# Side chains at the interface of a minibinder and a MazG-like protein

The target was a MazG-like nucleotide pyrophosphohydrolase family protein from Alphaproteobacteria, possibly a single domain of it: MREAAAEQVDQEILEEKAASLTRAGRRVETALKAIRAYDAGEQPDADRGELLDEAARAVWALLIQRELCGFRDEKRTIEQYDIPRDVMVRVGRI

The starting design was a 93-residue minibinder: VSDPLDELIDGVFRILDSPEDREEVVEALVQAYALLEEPAERGEDEEEVLRTAERLRARARARLGADSPLPERVERRIRSVQAAVERRRRRRR

Co-folded model of the target and the binder:
């Protein structure tokens, strides 16, 4: 009973690690899409600085999650998501 | 492959088998292939990396529609893994 419950919790933890990494990546995509929509004039009430800050927080969170998994290639992450320089200069400073 | 990578890949397969929406599935695939690029680039467990990449592609096609091409974000990551493996093979020969 206790051992079977512990195994179920371990499997839920592993699934949550993958889900957390996925949500961090999705957060980055969502934040970058918002910046692109703003730059295209589709977000008249938005504040570009706030969009950049959210994107930087999302990127920071993704980099942390990847580092916890043993992966530290920031350049690869930038290329994978096409992260603008405007965002990268804010990462880790907010 | 390393234990943390194996665990993350297993988690991605569980996401692909779950009733998550399309955008969640696509992002999980992008993450899985992104994680495979590092051992592919370093030449670590090359055959296992390729085997895992093909397993992911087959499952992705089954989940997202075998009649449709995979989203470009996913295809770009697949190509990057394949290119990393090919660069390592050339260096080793």
């Amino acid at each position: 009973m206790r051992e079977a419950a512990a195994e179920q919790v371990d499997q839920e933890i592993l699934e949550e690690k993958a889900a957390s990494l996925t949500r961090a990546g999705r957060r980055v995509e969502t934040a970058l899409k918002a910046i692109r929509a703003y730059d295209a004039g589709e977000q008249p009430d938005a504040d570009r600085g706030e969009l950049l800050d959210e994107a930087a927080r999302a990127v920071w969170a993704l980099l942390i999650q990847r580092e916890l998994c043993g992966f530290r290639d920031e350049k690869r992450t930038i290329e994978q998501y096409d992260i603008p320089r405007d965002v990268m200069v804010r990462v880790g400073r907010i | 492959v390393s234990d943390p990578l194996d665990e993350l890949i297993d988690g991605v397969f569980r996401i692909l088998d779950s009733p998550e929406d399309r955008e969640e599935v696509v992002e999980a695939l992008v993450q899985a292939y992104a994680l495979l690029e590092e051992p592919a680039e370093r030449g670590e467990d090359e055959e296992e990396v390729l085997r895992t990449a093909e397993r992911l592609r087959a499952r992705a096609r089954a989940r997202l529609g075998a009649d449709s091409p995979l989203p470009e974000r996913v295809e770009r990551r697949i190509r990057s893994v394949q290119a990393a493996v090919e660069r390592r093979r050339r260096r080793r020969r």

The site was mostly helical. Target Leu14, Ala18, Leu21, Cys69 and Phe71 offered nonpolar surface, accompanied by polar Thr22, Gln80 and Tyr81 and charged Glu15, Arg26, Glu29, Arg66 and Arg76. The binder faced them with helices 1, 2 and 4.

Every statement about binding here comes from a prediction, with structures and outcomes alike computed rather than measured. Each mutant was made from the running best and compared with it, and its mutations were carried forward only if it ranked higher.

## The Phe71 patch and the charged rim

Leu5His + Arg73Lys ranked lower than the starting design. Binder Leu5, in helix 1, had rested against target Phe71, while binder Arg73, in helix 4, had formed a salt bridge with target Glu29. Histidine is more polar than leucine, and lysine keeps arginine's charge with less reach. Either could have mattered, but the mutant could not be placed reliably on the target.

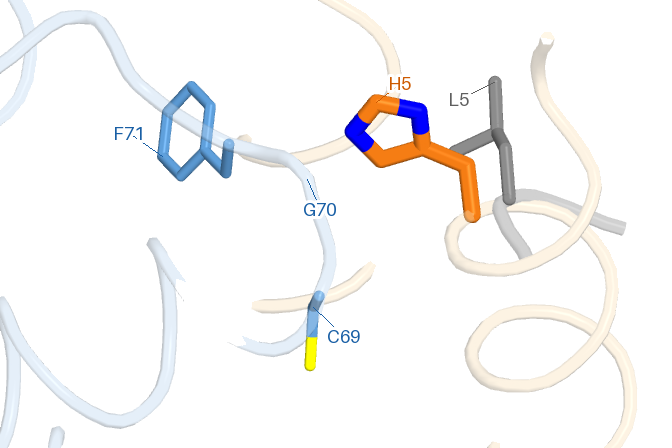
Leu5His beside target Cys69, Gly70 and Phe71, with the old side chain gray, the new one orange and the target's residues blue. Only one of the repeated predictions is pictured each time, with dashes for its possible hydrogen bonds; the discussion ignores those that don't recur across predictions.

Glu37Asp + Glu41Val, both in helix 2, was predicted to be very harmful. Binder Glu37 had lain against target Arg76 in a salt bridge, and binder Glu41 had grazed the same arginine. No dependable complex emerged. Shortening one acid and removing the other plausibly left the arginine poorly paired, although their effects were not separated.

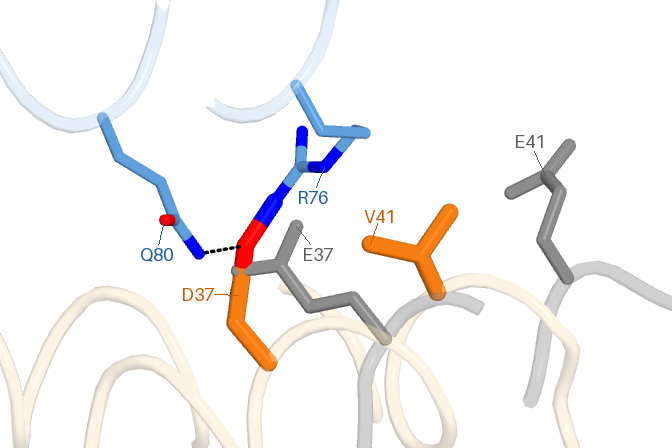
Glu37Asp + Glu41Val with target Arg76 and Gln80.

Pro4Glu was predicted to be harmless, ranking about level with the running best, and was not kept. In helix 1, proline had only brushed target Cys69, whereas glutamate made fuller contact. Added contact alone evidently did not guarantee a gain.

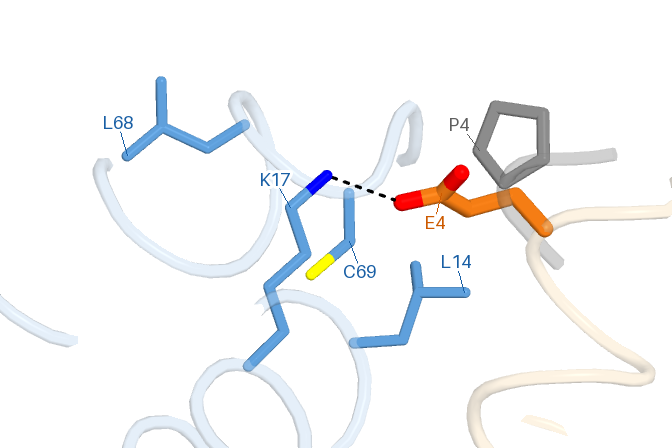
Pro4Glu with target Leu14, Lys17, Leu68 and Cys69.

Glu24Lys ranked far lower. From helix 2, binder Glu24 had touched target Thr22 and formed a salt bridge with target Arg26. The mutant's placement was uncertain, but the likely explanation was that reversing the charge turned attraction into repulsion.

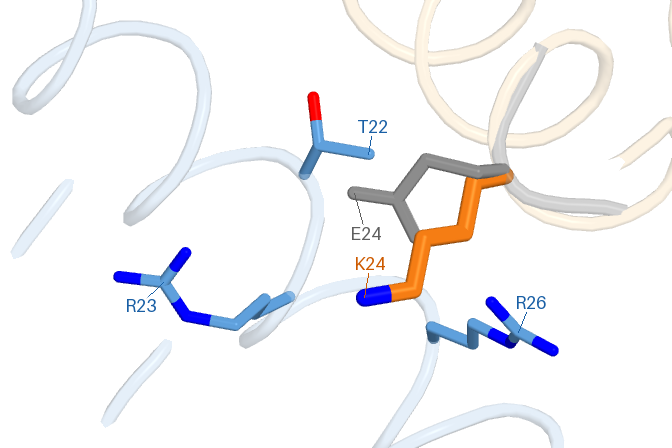
Glu24Lys laid onto the earlier design's pose, with target Thr22, Arg23 and Arg26.

## The surface around target Ala18, Leu21 and Phe71

Glu7Tyr + Gln31Leu was predicted to be strongly harmful. Binder Glu7, in helix 1, had contacted target Leu14. Binder Gln31, in helix 2, had leaned on target Leu21 and hydrogen-bonded to target Arg66 and Tyr81. A leucine side chain cannot make those bonds, which suggested one cause. However, the model gave no trustworthy arrangement, and the bulky tyrosine could also have contributed.

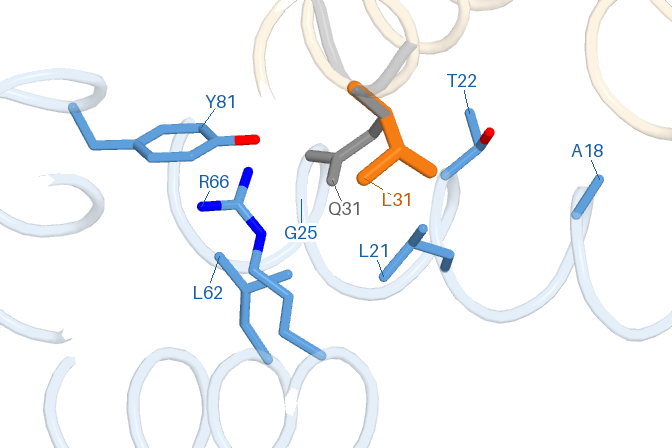
Gln31Leu laid onto the earlier design's pose, with target residues including Leu21, Arg66 and Tyr81.

With Leu8Arg, the design ranked much lower. Binder Leu8, in helix 1, had nestled among target Lys17, Leu21 and Cys69. Arginine probably brought a charge into a largely nonpolar contact, next to an already positive lysine, though its own contacts could not be established.

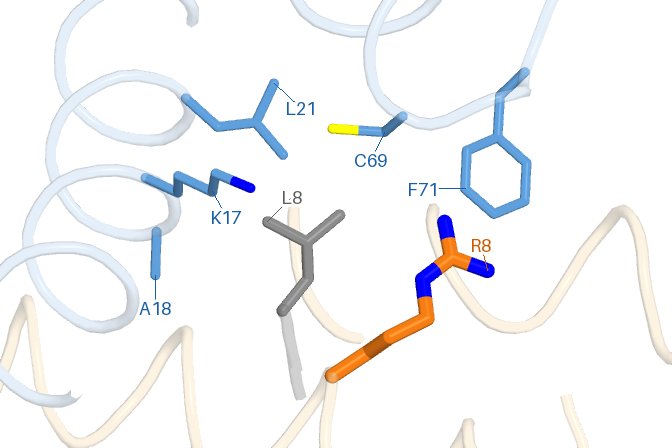
Leu8Arg superimposed on the earlier design's pose, with target Lys17, Ala18, Leu21, Cys69 and Phe71.

Glu24Trp + Ala28Trp ranked far lower. Binder Glu24 had paired with target Arg26, and binder Ala28, a turn along helix 2, had just reached target Thr22. The prediction did not settle on a binding arrangement. Loss of the acid, crowding by the large rings, or both could have been responsible.

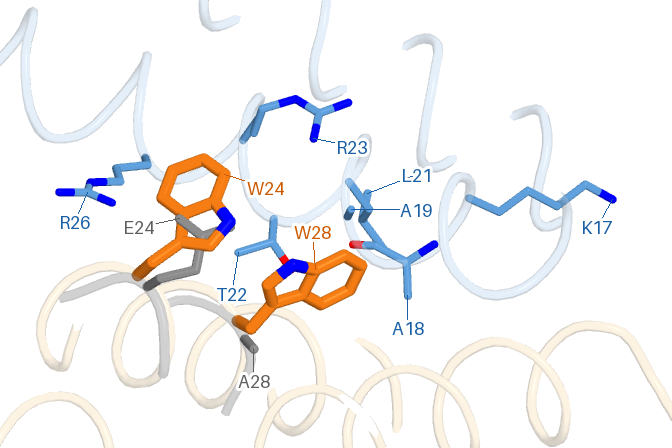
Glu24Trp + Ala28Trp laid onto the earlier design's pose, with target residues including Leu21, Thr22 and Arg26.

Pro39Phe, in helix 2, was predicted to be harmful. Binder Pro39 had made no consistent contact with the target, and the mutant had no reliable placement, so contacts did not explain this result.

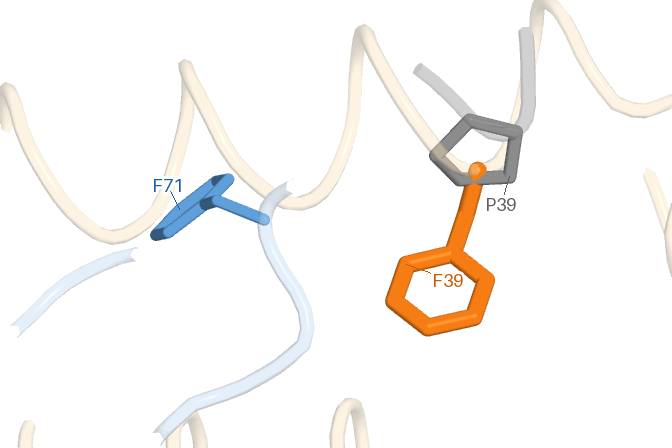
Pro39Phe with target Phe71.

Val12Phe + Arg77Ala ranked higher and became the running best. In helix 1, valine had scarcely reached target Ala18, whereas phenylalanine lay against both Ala18 and Leu21. In helix 4, alanine gave up the arginine's contact with target Gln80. Binder Leu8 also gained contact with target Ala18, and binder Gln31 a hydrogen bond to the backbone of target Leu21. Better nonpolar packing was a plausible cause, but neither mutation was tested alone.

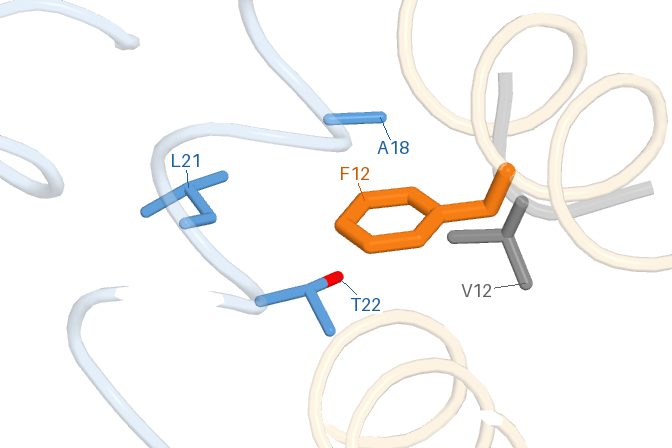
Val12Phe with target Ala18, Leu21 and Thr22.

Phe12Ser, made on this new background, was predicted to be very harmful. It removed the ring that had covered target Ala18 and Leu21, and the complex became uncertain. Serine is smaller and more polar than either valine or phenylalanine, so the comparison suggested that this position benefited from hydrophobic bulk.

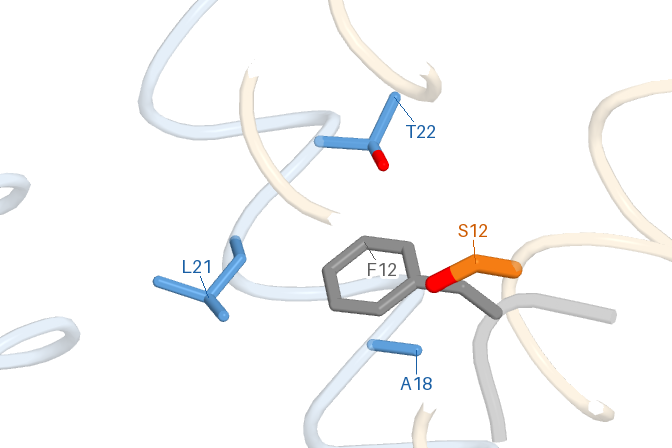
Phe12Ser with target Ala18, Leu21 and Thr22.

## Along the binder's second helix

Glu23Leu + Glu27Gly ranked much lower. Binder Glu23 had formed a salt bridge with target Arg26, which leucine only grazed. Binder Glu27 had stretched across target Thr22, Gly25, Arg26 and Tyr81, hydrogen-bonding to the tyrosine, whereas glycine merely brushed Thr22. These losses could explain the drop, as could glycine's tendency to destabilize helices, and each mutation's share remained unknown.

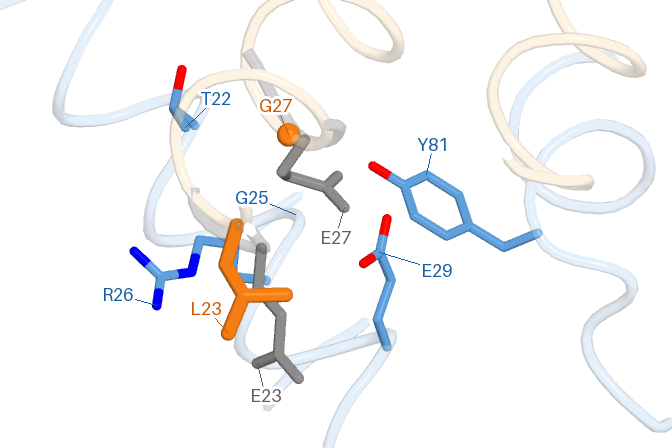
Glu23Leu + Glu27Gly with target Thr22, Gly25, Arg26, Glu29 and Tyr81.

Gln31Asn was predicted to be harmful. The shorter amide still touched target Leu21 and bonded to target Arg66, but lost the hydrogen bonds to target Tyr81 and the Leu21 backbone. Binder Glu27 also came close to the like-charged target Glu29. Keeping the functional group was apparently insufficient without glutamine's reach.

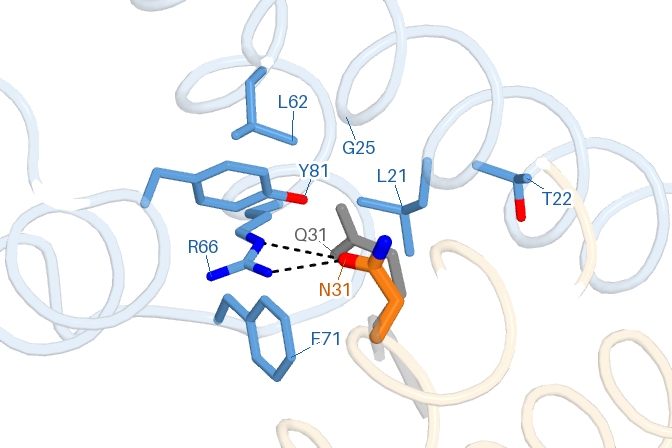
Gln31Asn among target residues including Leu21, Arg66 and Tyr81.

The Val30Thr mutant ranked lower. Threonine, similar in shape but more polar, preserved valine's contact and backbone hydrogen bond with target Gln80, so the local contacts offered no explanation. Losses appeared elsewhere, including the salt bridge from binder Arg14 to target Glu15 and the bond from binder Gln31 to the target Leu21 backbone, perhaps reflecting a shift in how the binder sat.

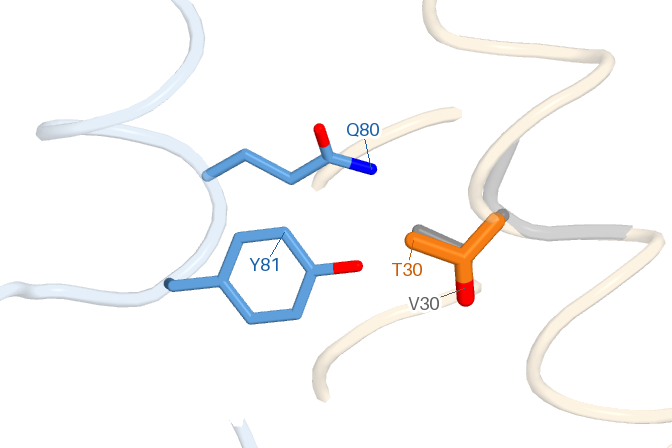
Val30Thr with target Gln80 and Tyr81.

Gln31Trp ranked far lower. Tryptophan contacted target Leu21, Leu62, Arg66 and Phe71 and kept the hydrogen bonds to Tyr81 and the Leu21 backbone, though not to Arg66. Meanwhile, binder Glu24 lost its salt bridge with target Arg26, and binder Val30 its backbone bond to target Gln80. The large ring may have gained its contacts at the expense of the surrounding fit.

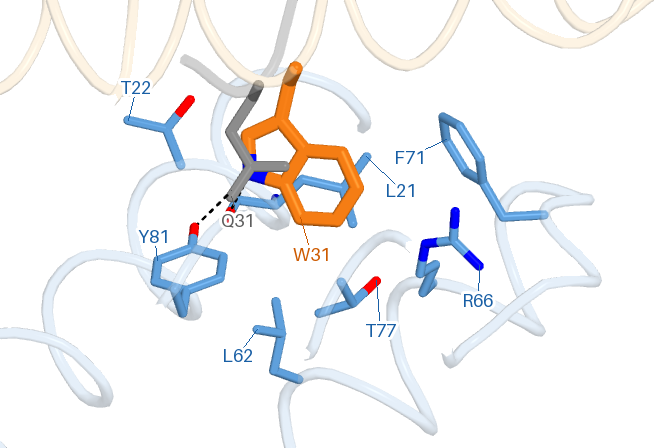
Gln31Trp among target residues including Leu21, Leu62, Arg66, Phe71 and Tyr81.

Ala34Leu was predicted to be very helpful and joined the running best. Alanine had only skimmed target Arg66, Arg76 and Gln80, while leucine settled against the latter two. Arginine and glutamine have nonpolar stems beneath their polar tips, and leucine probably filled space beside them.

Nearby contacts rearranged as well. Binder Val30 met target Tyr81, and binder Arg73 and Arg76 gained contacts with target Gln80. Binder Val30 lost its backbone bond to that glutamine, and binder Gln31 its bonds to target Arg66 and the Leu21 backbone, so those bonds appeared dispensable in this setting.

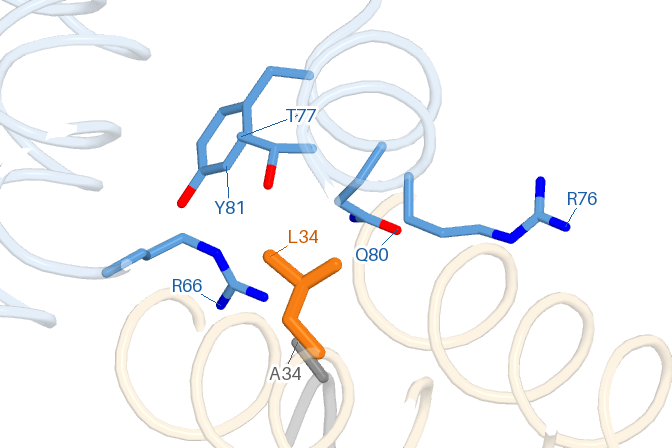
Ala34Leu with target Arg66, Arg76, Thr77, Gln80 and Tyr81.

## The target helix from Leu14 to Glu29

Gly11Ala + Ile15Gln, both in helix 1, ranked higher, and the pair was carried forward. Glycine had lightly touched target Leu14, Glu15 and Ala18, whereas alanine sat against Leu14. Binder position 15 traded isoleucine's contacts with target Ala18 and Ala19 for a hydrogen bond to target Thr22. The gain could have come from that bond, from alanine's packing or from its greater preference for helices.

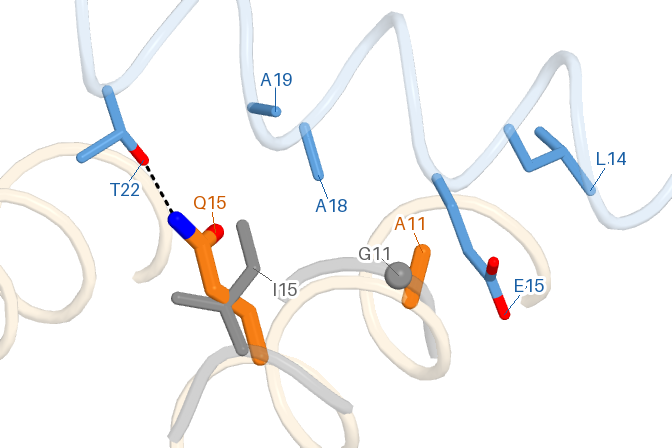
Gly11Ala + Ile15Gln with target Leu14, Glu15, Ala18, Ala19 and Thr22.

Glu27Gln + Ser80Ala was predicted to be harmless but about equal, leaving the running best unchanged. Binder Gln27 lost contact with target Thr22, stayed against Gly25 and Arg26, kept the hydrogen bond to Tyr81 and added one to Glu29. In helix 4, binder Ser80 had hardly touched target Arg76, and alanine made no lasting contact. Set beside the earlier glycine mutant, this suggested that length and hydrogen bonding mattered more than charge at position 27.

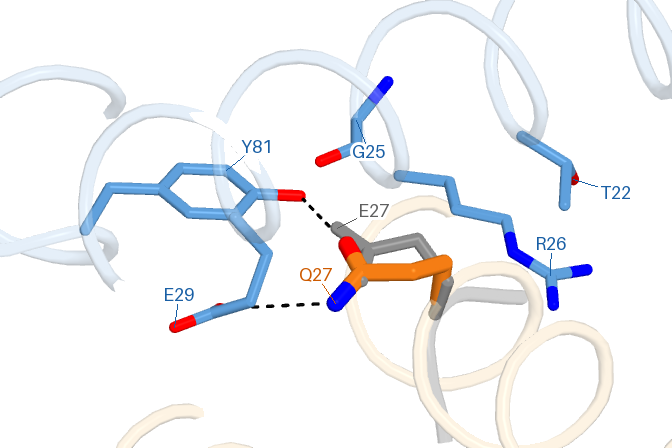
Glu27Gln with target Thr22, Gly25, Arg26, Glu29 and Tyr81.

Ala11Leu + Glu23Gly ranked far lower. Leucine reached target Glu15 as well as Leu14, while glycine gave up the salt bridge with target Arg26. Binder Leu5 also lost contact with target Phe71, and binder Leu8 with target Lys17 and Ala18. The larger side chain may have displaced helix 1, but the missing acid was also a possible cause.

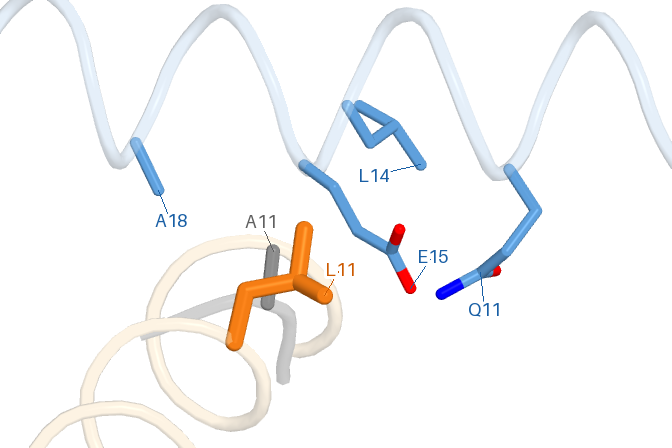
Ala11Leu with target Gln11, Leu14, Glu15 and Ala18.

## The whole interface

The overall best design carried Gly11Ala + Val12Phe + Ile15Gln + Ala34Leu + Arg77Ala. It ranked far higher than the start, and its interface was predicted with confidence.

Its sequence was: VSDPLDELIDAFFRQLDSPEDREEVVEALVQAYLLLEEPAERGEDEEEVLRTAERLRARARARLGADSPLPERVERAIRSVQAAVERRRRRRR

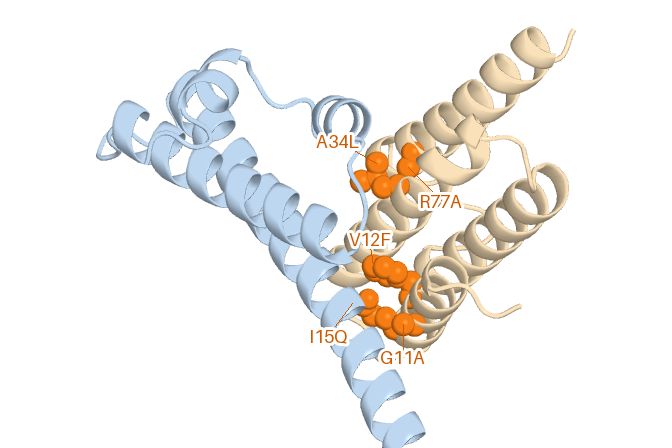
The final complex, with the target pale blue, the binder pale orange and the side chains that differ from the start shown as orange spheres.

The predictions favored a binder with well-fitted hydrophobic side chains. On helix 1, Leu5, Leu8, Ala11 and Phe12 together covered target Leu14, Ala18, Leu21, Cys69 and Phe71. On helix 2, Leu35 met target Phe71, and Leu34, the clearest individual gain, lay against target Arg76 and Gln80.

Around these, they favored matched polar groups: binder Asp21, Glu23 and Glu24 facing target Arg26, binder Glu37 facing target Arg76, and binder Arg14 and Arg73 facing target Glu15 and Glu29, respectively. Binder Gln15 bonded to target Thr22, while target Tyr81 was best served by glutamine at binder position 31 and glutamate or glutamine at 27.

The predictions argued against a positive charge at binder position 8 or 24, a small polar residue at 12, threonine at 30, a shorter or much bulkier residue at 31, and phenylalanine at 39. On the less direct evidence of paired mutations, they also disfavored enlarging Ala11, stripping away the side chain at 27, and removing or shortening the acids that faced the target's arginines.